Interviewer: The binder covers a patch of strands, a helix and the chain's tail on a Nudix hydrolase domain-containing protein from Candidatus Magasanikbacteria.

The target sequence is: MKTIIAAGPVIIENEKVLLNKEQKDYGITRWLFPGGKKENNETPEETCTREVKEEMGIDIEIIRPLNTIERDDGDIHWILYHFLARRIGEIKPGVDIVEWGWFDIYHLPSDCSPNVITIINEYKNML

The starting nanobody, our first reference, is: QVQLVESGGGLVQAGGSLRLSCAASGRTSSILEMGWFRQAPGKEREFVAAIILRRGSTYYADSVKGRFTISRDNAKNTVYLQMNSLKPEDTAVYYCAASTLVLLTTKPEFYDYWGQGTQVTVSS

How should we read the results?

Designer: Every structure and binding outcome here is a computer prediction, not a measurement. Numbering runs sequentially along each chain, without an antibody scheme.

Interviewer: The binder's CDR2 Arg55 hydrogen-bonds to the target's Asn125 backbone and rests against Met126 and Leu127. Its CDR3 Leu104 contacts Arg64 and Met126. How would Arg55Glu+Leu104Arg fare?

Designer: Likely far worse than the reference, with no reliable placement on the target. Glutamate cannot donate arginine's hydrogen bond, and Arg104 might repel the target's Arg64, but either change could be responsible.

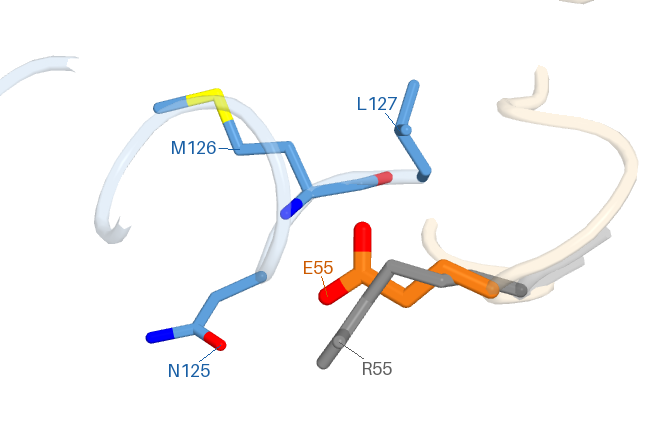
Arg55Glu beside Asn125, Met126 and Leu127, with the old side chain gray, the new orange and target residues blue. The close-ups each come from a single predicted structure, whose polar contacts are dashed; the discussion ignores those that don't recur across predictions.

Interviewer: The binder's CDR1 Leu32 grazes the target's Tyr123 and Leu127. CDR3's Val102 contacts both and makes backbone hydrogen bonds to Arg64 and Tyr123. Briefly: Leu32Phe+Val102Gln and binding?

Designer: Predicted to impair it severely, leaving the pose uncertain. Added bulk at 32 or polarity at 102 may disturb this greasy patch.

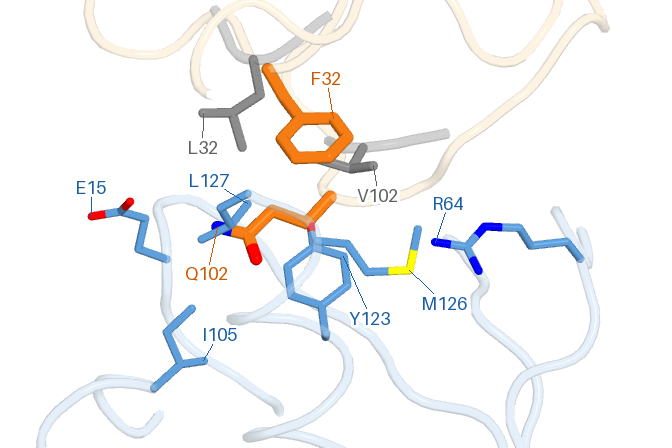
Leu32Phe+Val102Gln overlaid on the reference pose near target Arg64, Tyr123, Met126 and Leu127.

Interviewer: Back to the binder's Arg55, which touches Asn125, Met126 and Leu127. Describe how Arg55Asn binds.

Designer: Far more weakly than the reference, as modelled. Asn55 only brushes Met126, probably too short to reach Asn125. The binder also loses Arg54's salt bridge to Glu15 and Val102's contact with Leu127.

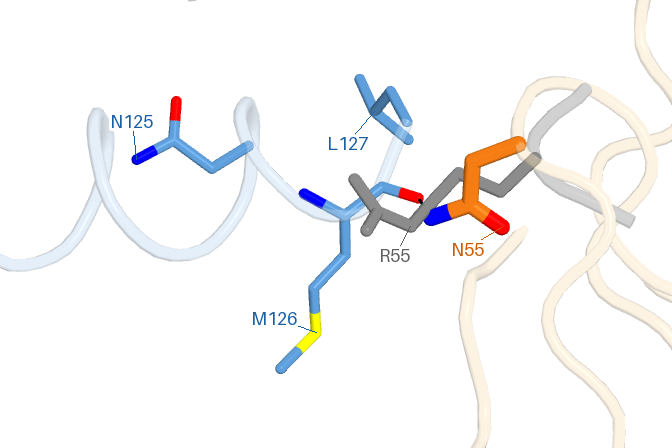
Arg55Asn beside target Asn125, Met126 and Leu127.

Interviewer: In CDR3, Leu101 meets the target's Ile12, while Phe110 lies against Ile62, Ile63 and Arg86. What if the binder carried Leu101Val+Phe110Trp?

Designer: Likely much worse, and no dependable pose emerges. Valine may fall short of Ile12, or tryptophan may crowd the strands.

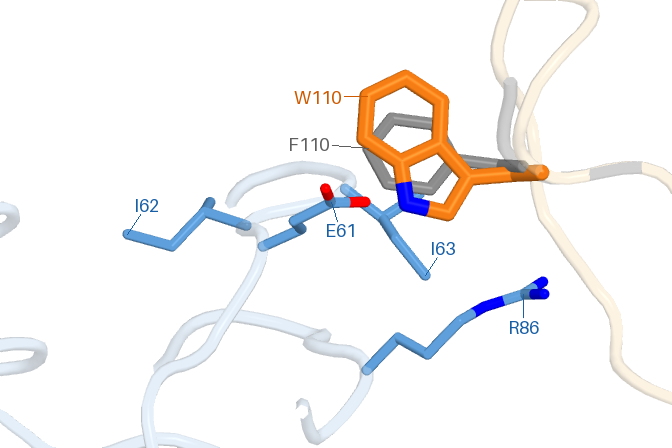
Phe110Trp beside target Glu61, Ile62, Ile63 and Arg86.

Interviewer: The binder's Arg55 and Val102 both touch the target's Leu127, and hydrogen-bond to Asn125 and to Arg64 and Tyr123 respectively. What does Arg55Leu+Val102Met do?

Designer: It sharply impairs predicted binding, with no settled placement. Leucine cannot supply arginine's side-chain hydrogen bond, though methionine may share the blame.

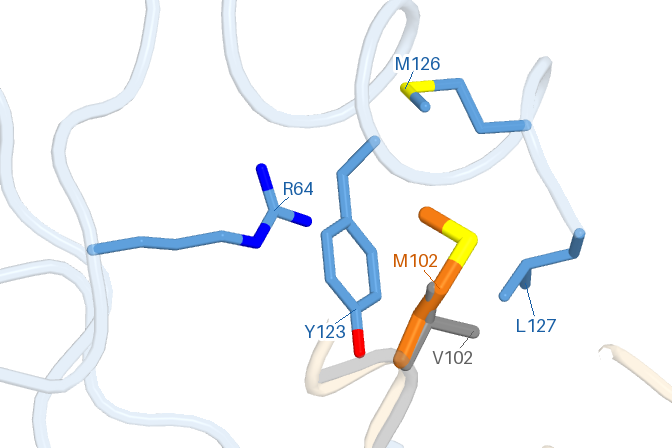
Val102Met beside target Arg64, Tyr123, Met126 and Leu127.

Interviewer: Describe Phe110Leu, replacing the binder's ring against Ile62, Ile63 and Arg86.

Designer: It is expected to bind about as the reference does. Leu110 contacts Glu61 and Ile63, and its backbone hydrogen-bonds to Arg86. The binder's Leu101 trades Ile12 for Arg86, and Val102 loses Tyr123. Gains and losses may cancel, so the ring seems dispensable. The starting design remains the reference.

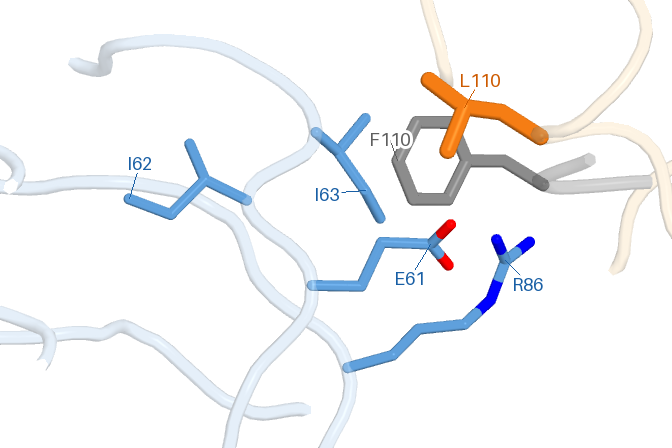
Phe110Leu beside target Glu61, Ile62, Ile63 and Arg86.

Interviewer: The binder's Leu103 rests on Ile63, as Phe110 does, and its backbone hydrogen-bonds to Arg64. How would Leu103Met+Phe110Tyr fare?

Designer: Likely far worse, without a trustworthy pose. Methionine's flexibility or tyrosine's hydroxyl could upset the fit around Ile63, but the pair doesn't separate them.

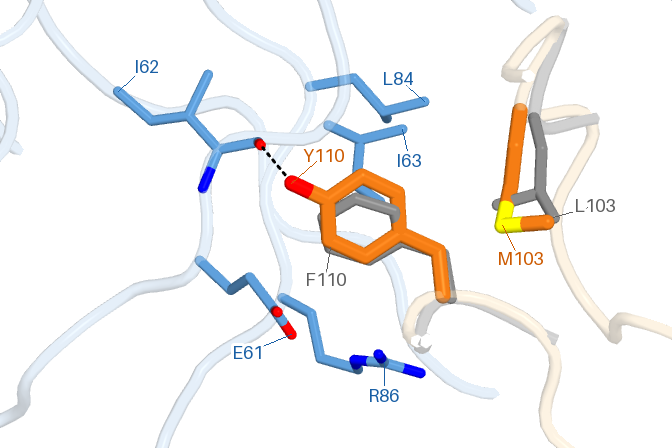
Leu103Met+Phe110Tyr near target Glu61, Ile62, Ile63, Leu84 and Arg86.

Interviewer: Briefly: Val102Met alone, where the binder's valine contacts Tyr123 and Leu127?

Designer: Predicted to impair binding. Met102 keeps valine's contacts and backbone hydrogen bonds and adds Met126, while Phe110 gains a backbone bond to Arg86. The contacts don't explain the decline; immobilizing a flexible side chain may be costly.

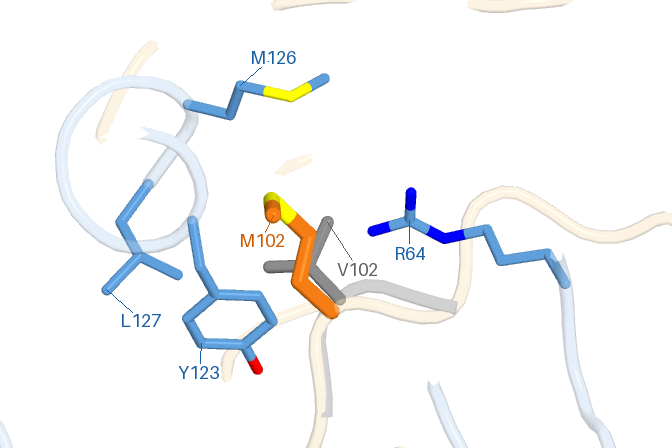
Val102Met beside target Arg64, Tyr123, Met126 and Leu127.

Interviewer: The binder's Leu101 sits against the target's Ile12. Describe how Leu101Phe binds.

Designer: Much more weakly in the prediction, which finds no convincing pose. A rigid ring is probably too bulky for that space.

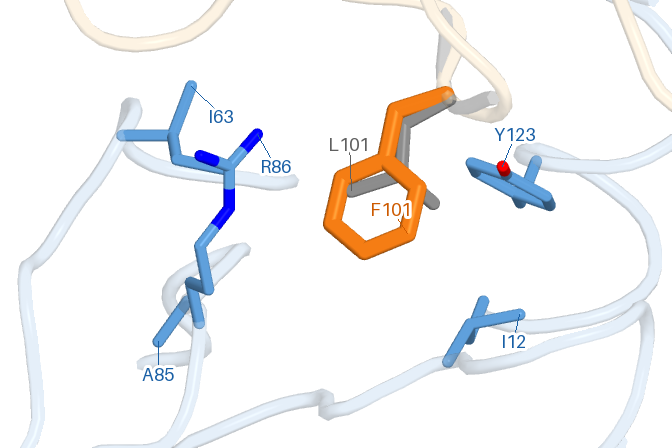
Leu101Phe among target Ile12, Ile63, Ala85, Arg86 and Tyr123.

Interviewer: Were the binder to carry Val102Leu, again replacing the valine against Tyr123 and Leu127, how would it fare?

Designer: Likely better, and it becomes the reference. Leu102 keeps those contacts and the backbone bonds and reaches Met126, while the binder's Leu32 settles against Leu127. Methionine reached Met126 too, so leucine's branched, less flexible shape may be what helps.

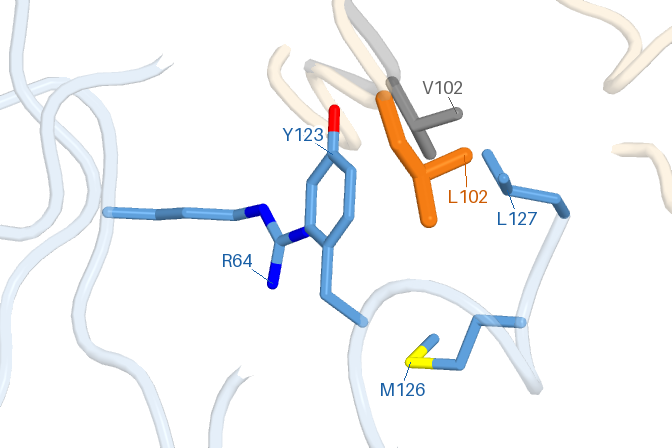
Val102Leu beside target Arg64, Tyr123, Met126 and Leu127.

Interviewer: In this reference, the binder's Phe110 contacts Glu61, Ile63 and Arg86. What does Phe110Trp alone do?

Designer: It greatly impairs predicted binding. Trp110 contacts Glu61, Ile62 and Ile63, with a backbone hydrogen bond to Arg86. Those contacts don't account for such a drop, though the larger ring may fit awkwardly.

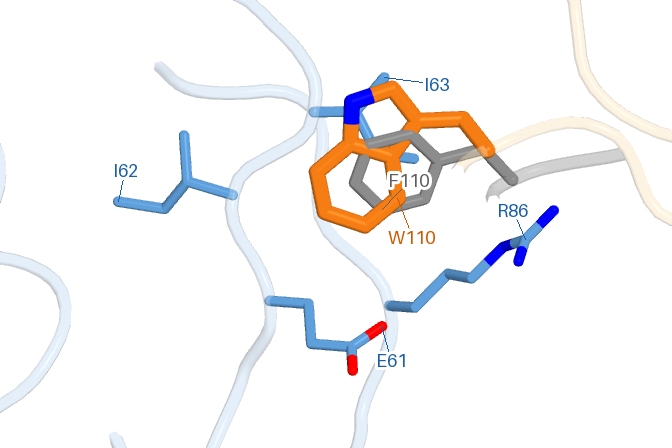
Phe110Trp beside target Glu61, Ile62, Ile63 and Arg86.

Interviewer: Describe Phe110Ile, replacing that same ring against Glu61, Ile63 and Arg86.

Designer: It is modelled to bind more weakly. Ile110 rests only on Ile63, though its backbone bonds to Arg86 and the binder's Leu101 gains contact with Arg86. Branching near the backbone may keep it from Glu61, which leucine reached.

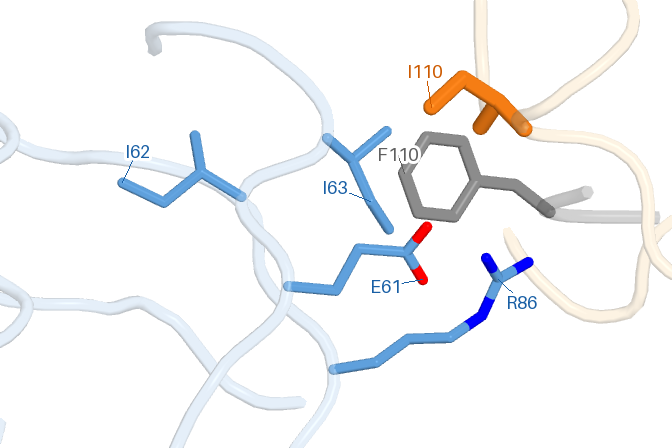
Phe110Ile beside target Glu61, Ile62, Ile63 and Arg86.

Interviewer: The binder's Leu32 leans on Leu127, and its Thr105 skims Ile63. How would Leu32Met+Thr105Val fare?

Designer: Likely far worse, with its placement unresolved. Methionine may be too long, or threonine's hydroxyl may support CDR3's shape. Neither change is isolated.

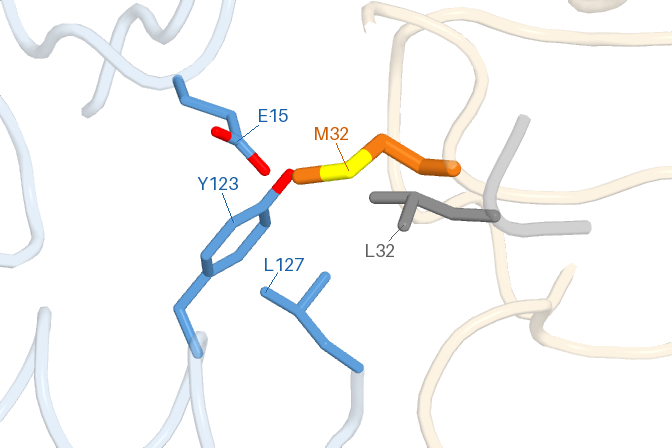
Leu32Met near target Glu15, Tyr123 and Leu127.

Interviewer: The binder's Leu103 contacts Ile63 and bonds to Arg64, and its Glu109 backbone hydrogen-bonds to Arg86. Briefly: Leu103Glu+Glu109Gln?

Designer: A severe predicted impairment, with no credible pose. A charge against hydrophobic Ile63 is a plausible cause, although glutamine could contribute.

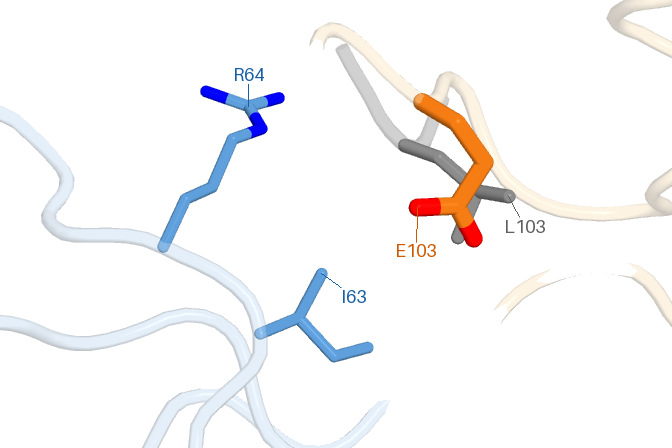
Leu103Glu overlaid on the reference pose beside target Ile63 and Arg64.

Interviewer: The binder's CDR2 Leu53 has no lasting target contact, while Glu109 has that backbone bond to Arg86. Describe how Leu53Val+Glu109Arg binds.

Designer: More tightly than the reference, by prediction, so both changes carry forward. Arg109 keeps the backbone bond and forms a salt bridge with the target's Glu61, while Val53 stays uninvolved. Complementing Glu61's charge is the likely explanation, but an indirect effect of valine remains possible.

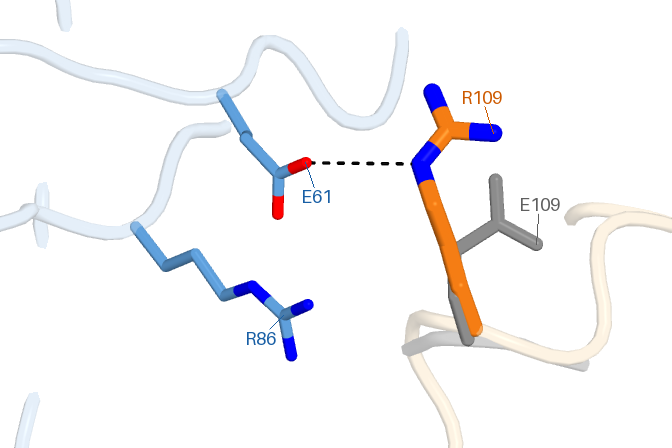
Glu109Arg beside target Glu61 and Arg86.

Interviewer: The binder's Leu32 still contacts Leu127. How would Leu32Val fare?

Designer: Likely better, making it the new reference. Val32 keeps that contact, while the binder's Leu102 loses its own with Leu127. The contacts don't explain the gain; perhaps a smaller side chain eases crowding.

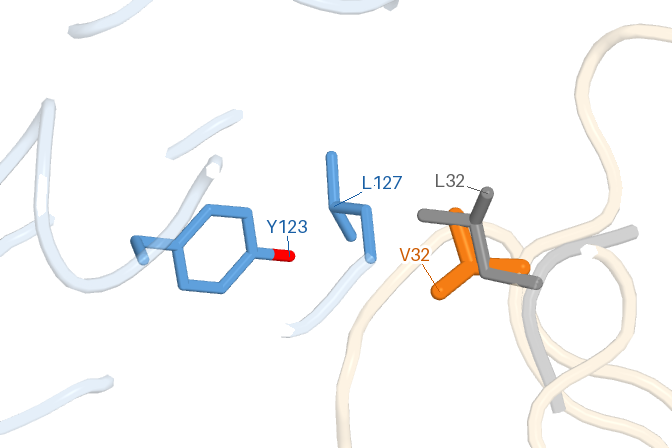
Leu32Val beside target Tyr123 and Leu127.

Interviewer: The binder's Arg55 now bonds to the Asn125 backbone and contacts Met126. Briefly: Arg55Ile and binding?

Designer: Predicted to impair it, so arginine stays. Ile55 retains Met126 and the binder's Arg54 gains Leu127, but the hydrogen bond disappears. Hydrophobic contact apparently replaces only part of arginine's role.

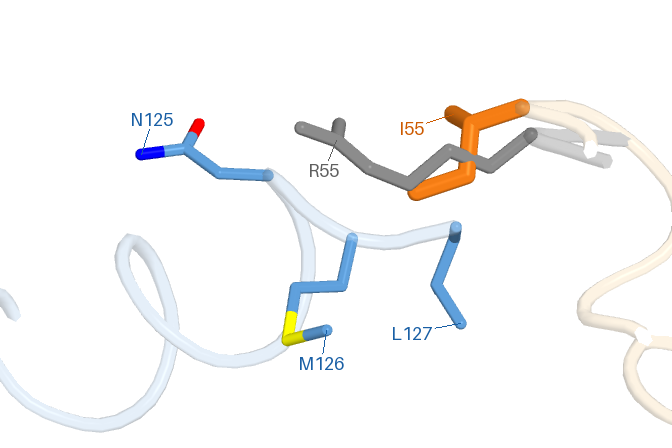
Arg55Ile beside target Asn125, Met126 and Leu127.

Interviewer: Which design comes out best overall?

Designer: The one carrying Leu32Val+Leu53Val+Val102Leu+Glu109Arg. It is predicted to bind far better than the start, with a confidently modelled interface.

Its sequence is: QVQLVESGGGLVQAGGSLRLSCAASGRTSSIVEMGWFRQAPGKEREFVAAIIVRRGSTYYADSVKGRFTISRDNAKNTVYLQMNSLKPEDTAVYYCAASTLLLLTTKPRFYDYWGQGTQVTVSS

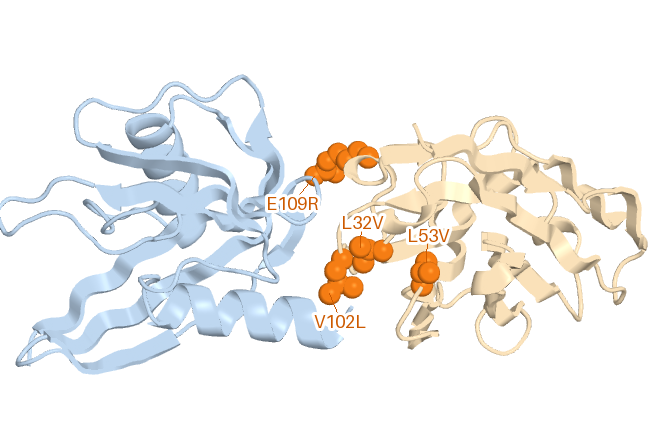
The final complex, with the target pale blue, the binder pale orange and side chains differing from the start as orange spheres.

Interviewer: What does this target want from a binder?

Designer: The predictions favor a closely fitted hydrophobic CDR3. The binder's Leu101 meets the target's Ile12, Leu102 meets Tyr123 and Met126, Leu103 meets Ile63, and Leu104 lies along Arg64. Backbone hydrogen bonds from 102 and 103 to Arg64 anchor the loop. At 110, phenylalanine covers Glu61, Ile63 and Arg86, and leucine was comparable in the starting design.

Around that core, they favor compact valine at binder position 32, which joins Ile52 against the target's Leu127. Arginine suits 55, reaching the Asn125 backbone, and probably 109, pairing with Glu61.

They disfavor phenylalanine at 101, methionine at 102, tryptophan or isoleucine at 110, and asparagine or isoleucine at 55. Polar or charged side chains at 102 through 104 also look risky, though they appear only in paired changes. Shape seems to matter more than simply adding contacts.